# Editing an antibody Fv against the flagellar export chaperone FlgN

The target is FlgN from Enterocloster, or possibly one domain of it: MRAPAELLPVLVRLADVLKRLNRAEEEKAAAASQGHHQLLDPILTEEQALILELRGLEQRRLSVLKAAGLEQATVSQLLEQEDNEGKERLSPVFEELTQAAGRLRETKESADRILNVRLRQIQHISGLSGGPHYDEYG

The starting Fv, numbered sequentially along its heavy (H:) and light (L:) chains, is: VH: EVQLQQSGAELARPGASVKLSCKASGYTFTDSAMQWVKQRPGQGLEWIGAIFIENGITRYIQNFKGKATLTADKSSSTAYMQLSSLASEDSAVYYCARSAPGEDPSLMRYWGQGTSVTVSS VL: DIVMTQSPASLSMAIGEKVTIRCITSTDVKYSLNWYQQKPGEPPKLLISEATIRAPGVPSRFSSSGYGTDFVFTIENMLSEDVADYYCLQYGFFPLTFGGGTKLEIK

Predicted structure:
Amino acid sequence: MRAPAELLPVLVRLADVLKRLNRAEEEKAAAASQGHHQLLDPILTEEQALILELRGLEQRRLSVLKAAGLEQATVSQLLEQEDNEGKERLSPVFEELTQAAGRLRETKESADRILNVRLRQIQHISGLSGGPHYDEYG
Amino acid sequence: EVQLQQSGAELARPGASVKLSCKASGYTFTDSAMQWVKQRPGQGLEWIGAIFIENGITRYIQNFKGKATLTADKSSSTAYMQLSSLASEDSAVYYCARSAPGEDPSLMRYWGQGTSVTVSS
Amino acid sequence: DIVMTQSPASLSMAIGEKVTIRCITSTDVKYSLNWYQQKPGEPPKLLISEATIRAPGVPSRFSSSGYGTDFVFTIENMLSEDVADYYCLQYGFFPLTFGGGTKLEIK
């Protein structure tokens, strides 16, 4: 069964939100290292709004997949059901999500718990990560 | 079904403040942002701002910073917008809007019926 | 802030004709674009979300396409009940911004 039409827009926006969170982390580091602590409040406010957007988008992703009976499908299984055009559209977004989520996990403590749960779910879906599998709490 | 019930029409004098309300029912109040939109008579739609209900974080378009203040009361499932220092250009219909449960919180899917604010000298 | 250029500002069409409305954004908003219909005295009604996804209950004669900065909204076979104002909205970035609107009338 092909991925629902609603999935691609959600994945694209998830990737965008994750990249914006990564930029916020870079801005925090720059502000702190330059002694511009007055800039931290706007950056932290942006970050908290992005975390809420990420949470809502992840819930939408799960809802879209569940409605299509694909809640348990891996990225490999989803891609296997796509034609070449579908694979060309979805593969880059899954790869982008994996890279953005990985980068954010390395540098972010305040959202780590929420992102680790979602990163684990994304990595379970994405065979593209190719990394070791693990239980988030194990 | 999500329903948004807005407070009644307001008549105010220049310089006064009004506080508009938007009561949500039918779904979990905290899973989304409540957004506010202005429409002057015969004119288009203008986004004012949003409040993310769970943590109270607000966003405003620049020309409403200092004019509008967004708050929410989780216990009553009600969002509020206070408009301060009212002037004739603030005369408009004001809408609240929000997303569905499990949807991108930035989507405006459900809308209140609108509240008319009239500022007269 | 993202500037939205919606065209045309007004449009007169006969029943059964095809309506085309365009929305151009100043920045790439990917799929984060909605279309709303508003009739006099009523709140806006979401017709299309995520650039191409028709809202539940919206007739199939309404459609939209586009990605990034250039979006097209279409009504096939206009009906008298389609007389309304139409707005695009980008929600990819705060602050959210509306297009200037299109008033659709019967010729």

All structures and outcomes here are computed, not measured.

## Trial 1

Glutamine goes in place of H:Ile57, which packs against target Gln48, and leucine in place of L:Ile53, which rests on target Ala5 and Glu6. Predicted binding falls sharply, and the starting design remains the running best. The variant has no reliable pose, so we cannot tell which edit is responsible.

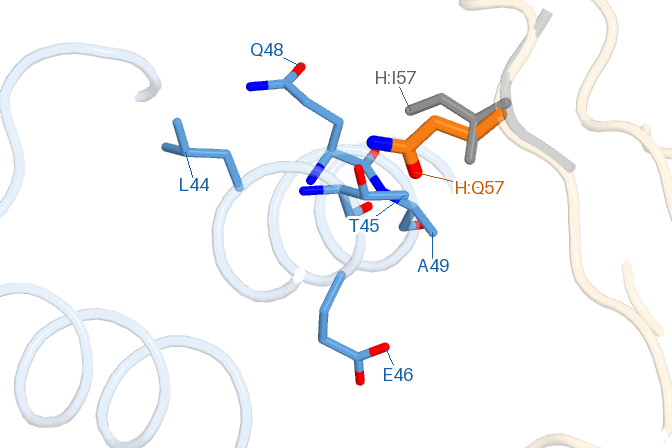
Glutamine in place of H:Ile57, overlaid on the earlier pose near target Thr45, Gln48 and Ala49, with the old side chain gray, the new orange and the target blue. Here and below, any dashes link polar atoms that lie close in one sampled model; a bond that most other predictions lack is treated as absent in the text.

## Trial 2

Threonine goes in place of H:Ile57, beside target Gln48, and valine in place of L:Phe94, which grazes target Glu53. This binder is predicted to engage far less tightly than the running best. No convincing complex forms. Both edits remove nonpolar surface, and either could matter.

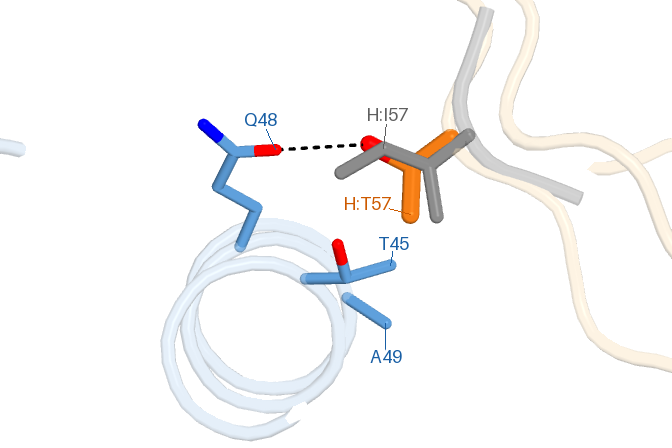
Threonine in place of H:Ile57, with target Thr45, Gln48 and Ala49.

## Trial 3

We have methionine in place of H:Phe52 and serine in place of H:Asn55. In CDR-H2, the ring covers target Ala49, Leu52 and Glu53, and the asparagine also meets Leu52. With these edits, modelled binding is much weaker and the pose uncertain. A flexible chain and a shorter neighbour may cover this helix face poorly.

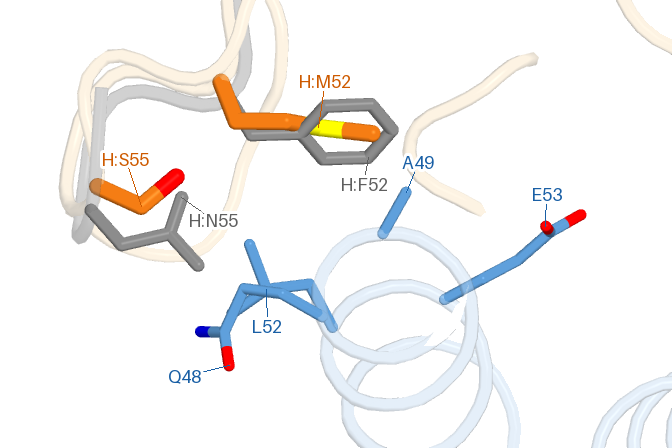
Methionine in place of H:Phe52 and serine in place of H:Asn55, with target Gln48, Ala49, Leu52 and Glu53.

## Trial 4

Leucine goes in place of H:Glu54, which packs on target Leu52 and forms a salt bridge with Arg55. Glutamine goes in place of L:Ser32, which brushes target Arg13. Computed affinity drops steeply, with no dependable placement. Leucine cannot pair with arginine, a plausible cost, though the glutamine may contribute.

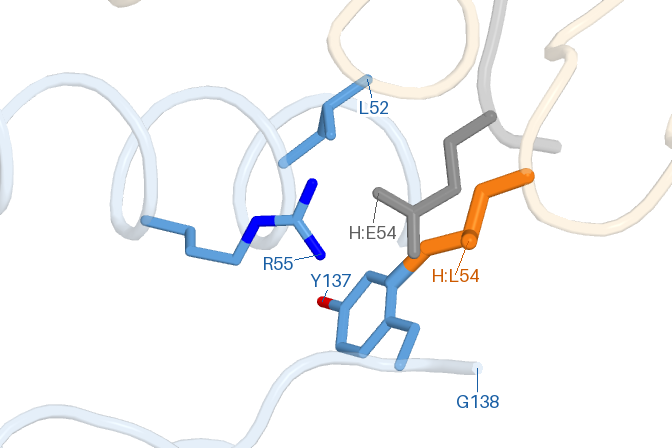
Leucine in place of H:Glu54, with target Leu52 and Arg55.

## Trial 5

Consider proline in place of L:Gly92, whose backbone hydrogen-bonds to target Arg20. It greatly worsens predicted binding, and the Fv finds no settled position. Proline's ring restricts the backbone and may deny CDR-L3 the shape it needs.

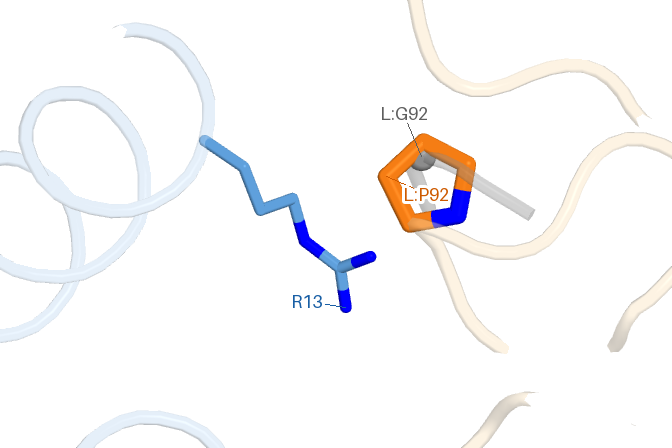
Proline in place of L:Gly92, with target Arg13.

## Trial 6

Aspartate goes in place of H:Ser106, which lightly touches target Arg13 and Glu53, and glutamate in place of L:Gly92, the backbone partner of target Arg20. Expected binding is heavily reduced, and no trustworthy pose emerges. Despite the nearby arginines, the new carboxylates may be repelled by target Glu53 and Asp16.

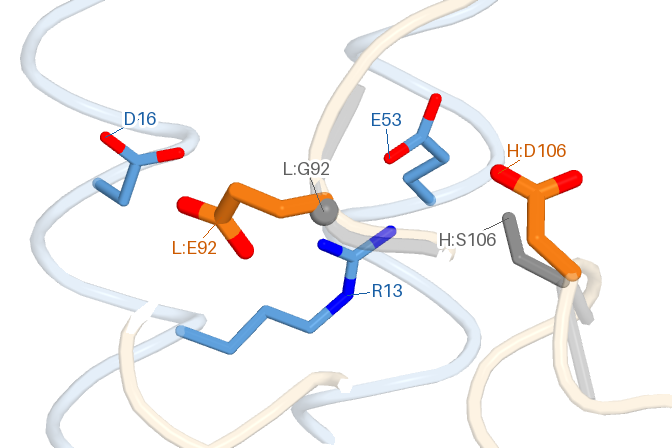
Aspartate in place of H:Ser106 and glutamate in place of L:Gly92, overlaid on the earlier pose with target Arg13, Asp16 and Glu53.

## Trial 7

Histidine goes in place of L:Tyr31, the CDR-L1 ring lying across target Leu8, Pro9 and Val12. This binder is modelled as engaging far less tightly, without a well-defined complex. The patch is hydrophobic, and a smaller, more polar ring probably covers it inadequately.

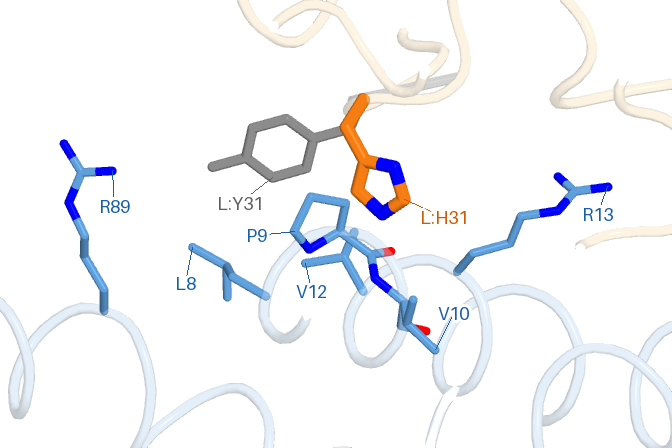
Histidine in place of L:Tyr31, overlaid on the earlier pose with target Leu8, Pro9 and Val12.

## Trial 8

Here we have glycine in place of H:Glu54, the partner of target Leu52 and Arg55. With it, predicted binding is much weaker than for the running best, still the starting design. The pose is unresolved, but this lone edit suggests that the glutamate matters. Glycine gives up both charge and packing, and may loosen the loop.

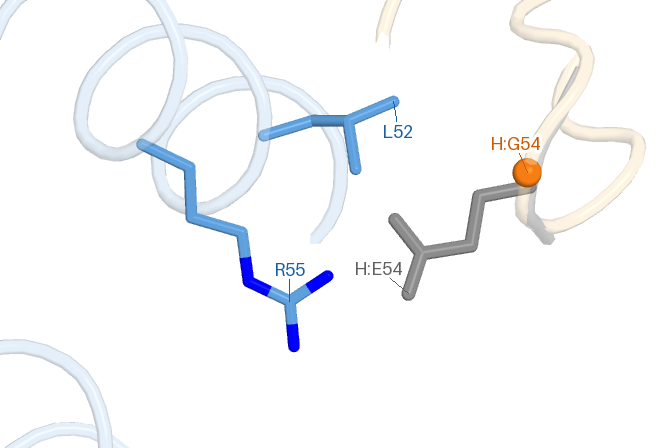
Glycine in place of H:Glu54, with target Leu52 and Arg55.

## Trial 9

Phenylalanine goes in place of H:Ser106, a CDR-H3 residue that only skims target Arg13 and Glu53. Computed affinity increases, and this becomes the running best. The ring packs against Glu53, probably filling space that serine leaves open. Even a glutamate offers methylene groups for a nonpolar side chain to lean on.

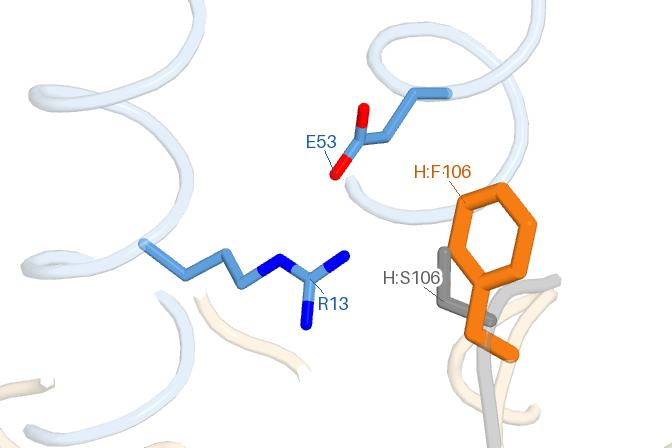
Phenylalanine in place of H:Ser106, with target Arg13 and Glu53.

## Trial 10

Take leucine in place of L:Gly92 and histidine in place of L:Phe93. In the running best, the glycine now just grazes target Asp16 and Arg20, and the phenylalanine grazes Arg20. The pair improves predicted binding, and both edits are carried forward.

L:Leu92 packs on Asp16 and L:His93 brushes it, while L:Tyr91 loses its backbone hydrogen bond to target Arg13. The added packing may outweigh that loss, though neither edit can be credited alone.

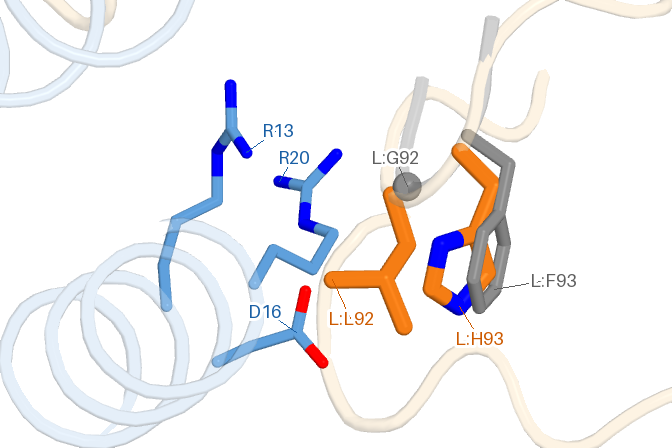
Leucine in place of L:Gly92 and histidine in place of L:Phe93, with target Arg13, Asp16 and Arg20.

## Trial 11

Tyrosine goes in place of H:Phe106, which packs on target Glu53, and isoleucine in place of L:Phe94, which glances off the same residue. Modelled binding is severely reduced, with no credible pose. The hydroxyl may not fit, or the L:Phe94 ring may provide support, since its replacement also accompanies the large drop in trial 2.

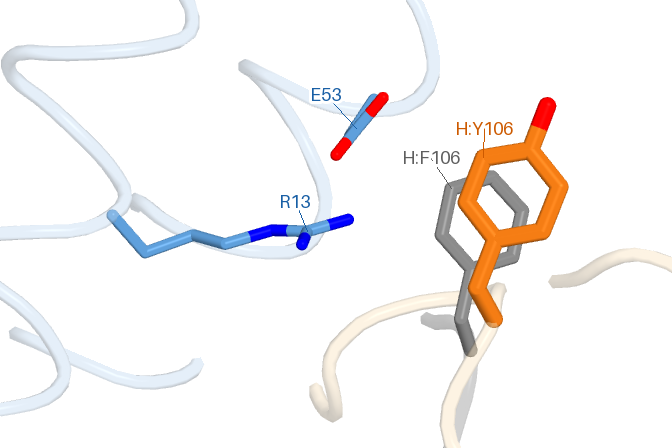
Tyrosine in place of H:Phe106, with target Arg13 and Glu53.

## Trial 12

Alanine goes in place of H:Ile57, now against target Thr45, Gln48 and Ala49, and tryptophan in place of L:Leu92, against target Asp16. This binder is expected to engage about as tightly as the running best, which stays.

The alanine keeps only Ala49, whereas the tryptophan spreads over target Val12, Arg13 and Asp16. H:Asn55 gains packing on target Leu52, but H:Pro105 loses target Glu53 and L:Ile53 loses target Ala5. Gains and losses may cancel.

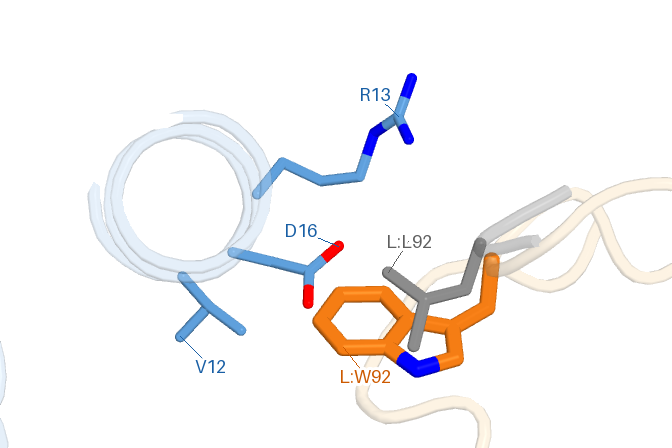
Tryptophan in place of L:Leu92, with target Val12, Arg13 and Asp16.

## Trial 13

Serine goes in place of H:Asn55, this time alone, where the asparagine lightly touches target Gln48 and Leu52. With it, predicted binding is weaker than for the running best. Serine still brushes Leu52, but H:Phe52 loses its packing on target Ala49, and H:Ile57 on target Thr45. The asparagine may help position its CDR-H2 neighbours.

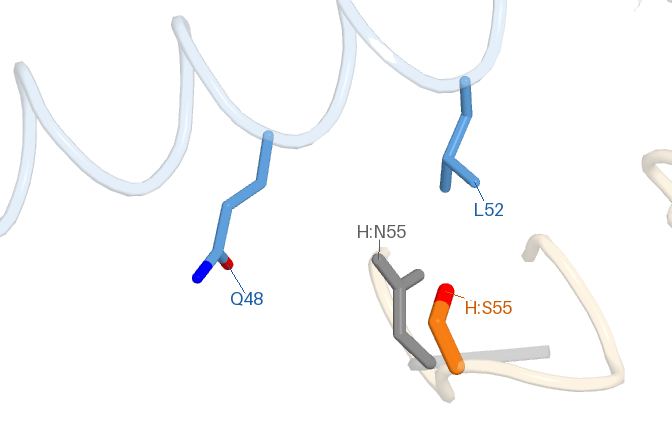
Serine in place of H:Asn55, with target Gln48 and Leu52.

## Trial 14

We have tyrosine in place of H:Phe52, currently on target Ala49 and Leu52, and leucine in place of L:Tyr91, which packs on target Arg13. Computed affinity decreases, so neither is kept.

H:Tyr52 holds the same contacts. L:Leu91 trades packing for a backbone hydrogen bond to Arg13, L:Leu92 gains one to target Arg20, and L:Ile53 leaves target Ala5. Losing an aromatic ring against the arginine may cost more than these bonds return.

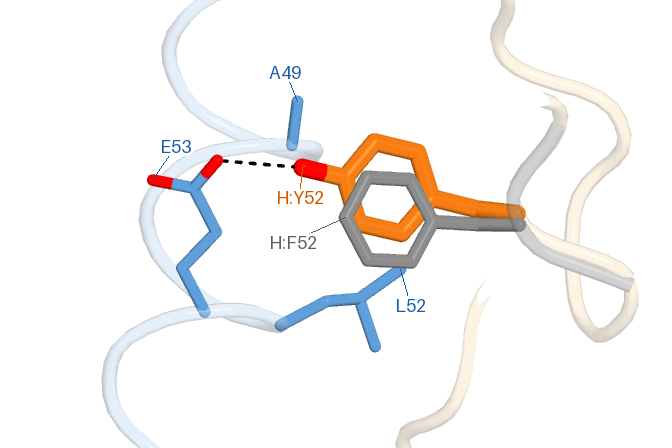
Tyrosine in place of H:Phe52, with target Ala49, Leu52 and Glu53.

## Trial 15

Now consider isoleucine in place of H:Ala33, a CDR-H1 residue with no steady target contact, and tyrosine in place of H:Phe52, on target Ala49 and Leu52. Together they greatly improve predicted binding and give a new running best.

H:Tyr52 keeps its packing, extends it to target Glu53 and hydrogen-bonds to that residue. H:Arg59 gains a salt bridge to Glu53 as H:Pro105 leaves it, and L:Leu92 gains a backbone hydrogen bond to target Arg20. H:Ile33 still makes no steady contact. It may help orient the tyrosine, which lacks this hydrogen bond in trial 14, but neither edit is tested alone.

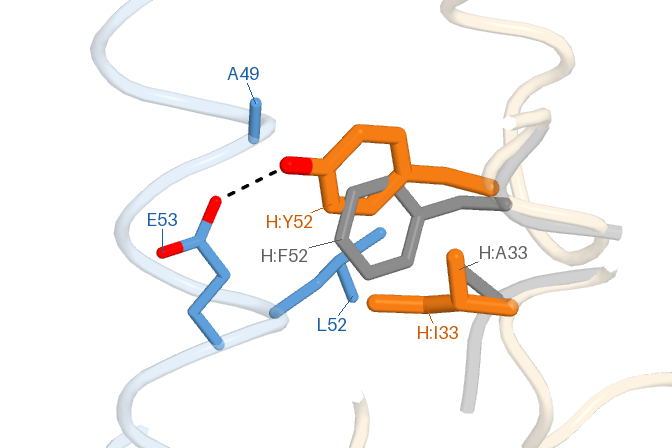
Isoleucine in place of H:Ala33 and tyrosine in place of H:Phe52, with target Ala49, Leu52 and Glu53.

## Trial 16

Alanine goes in place of L:Tyr31, over target Leu8, Pro9 and Val12, and arginine in place of L:Ser32, at the edge of target Arg13. Expected binding falls drastically, leaving no clear pose. Uncovering the hydrophobic patch would fit trial 7, and setting one arginine beside another may add repulsion.

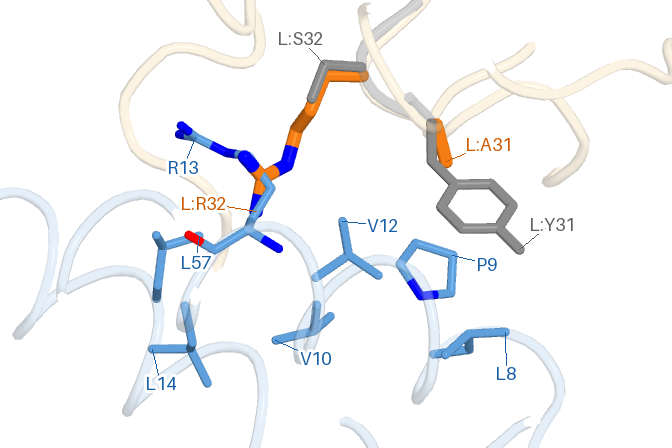
Alanine in place of L:Tyr31 and arginine in place of L:Ser32, overlaid on the earlier pose with target Leu8, Pro9, Val12 and Arg13.

## Trial 17

Tryptophan goes in place of H:Tyr52, which covers target Ala49, Leu52 and Glu53 and hydrogen-bonds to the last. Glutamine goes in place of L:Ile53, on target Glu6. This binder is predicted to engage less tightly, and the running best stays.

The glutamine keeps Glu6 and the tryptophan keeps Ala49 and Leu52, but the ring's contacts with Glu53 disappear, as does the H:Arg59 salt bridge to it. Losing this network is the likelier cause, although the edits are not separated.

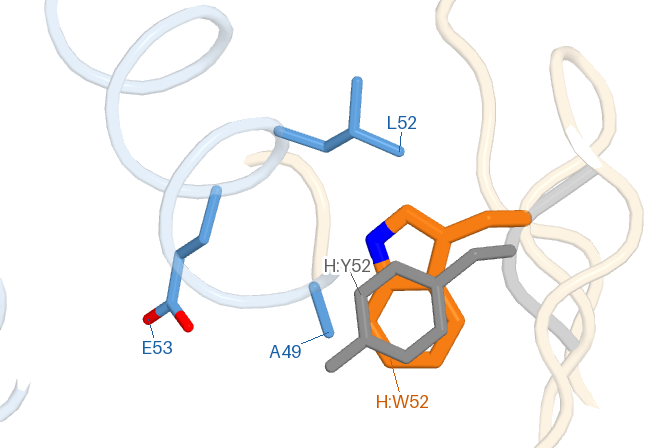
Tryptophan in place of H:Tyr52, with target Ala49, Leu52 and Glu53.

## What the predictions favor

The overall best comes from trial 15 and carries H:Ile33, H:Tyr52, H:Phe106, L:Leu92 and L:His93. It has a confidently modelled interface and far better predicted binding than the start.

Its sequence is: VH: EVQLQQSGAELARPGASVKLSCKASGYTFTDSIMQWVKQRPGQGLEWIGAIYIENGITRYIQNFKGKATLTADKSSSTAYMQLSSLASEDSAVYYCARSAPGEDPFLMRYWGQGTSVTVSS VL: DIVMTQSPASLSMAIGEKVTIRCITSTDVKYSLNWYQQKPGEPPKLLISEATIRAPGVPSRFSSSGYGTDFVFTIENMLSEDVADYYCLQYLHFPLTFGGGTKLEIK

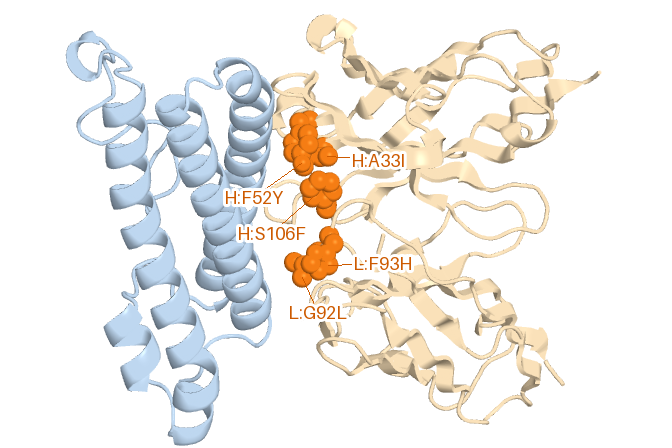
The whole final complex, target pale blue and binder pale orange, with side chains that differ from the start as orange spheres.

Along the target helix bearing Ala49, Leu52 and Glu53, the predictions favor H:Tyr52 together with H:Ile33, a nonpolar ring at H:106, and H:Asn55 retained. H:Ile57 adds packing, though alanine is tolerated alongside L:Trp92. On the other helix, they favor L:Tyr31 over target Leu8, Pro9 and Val12, and a hydrophobic side chain at L:92 against target Asp16.

Complementary charges surround this packing: H:Glu54 with target Arg55, H:Arg59 with target Glu46 and Glu53, H:Asp104 with target Arg13, and L:Glu50 with target Arg60. Of these binder residues, only H:Glu54 is tested. L:Lys30 packs on target Val12 but sits near the like charge of target Lys19, a possible weakness.

The predictions argue against shrinking L:Tyr31, removing the H:Glu54 side chain, shortening H:Asn55 or putting proline at L:92. On evidence from paired edits only, they also discourage acids at H:106 and L:92, bulk at L:32, tryptophan at H:52, and loss of the rings at L:91 and L:94.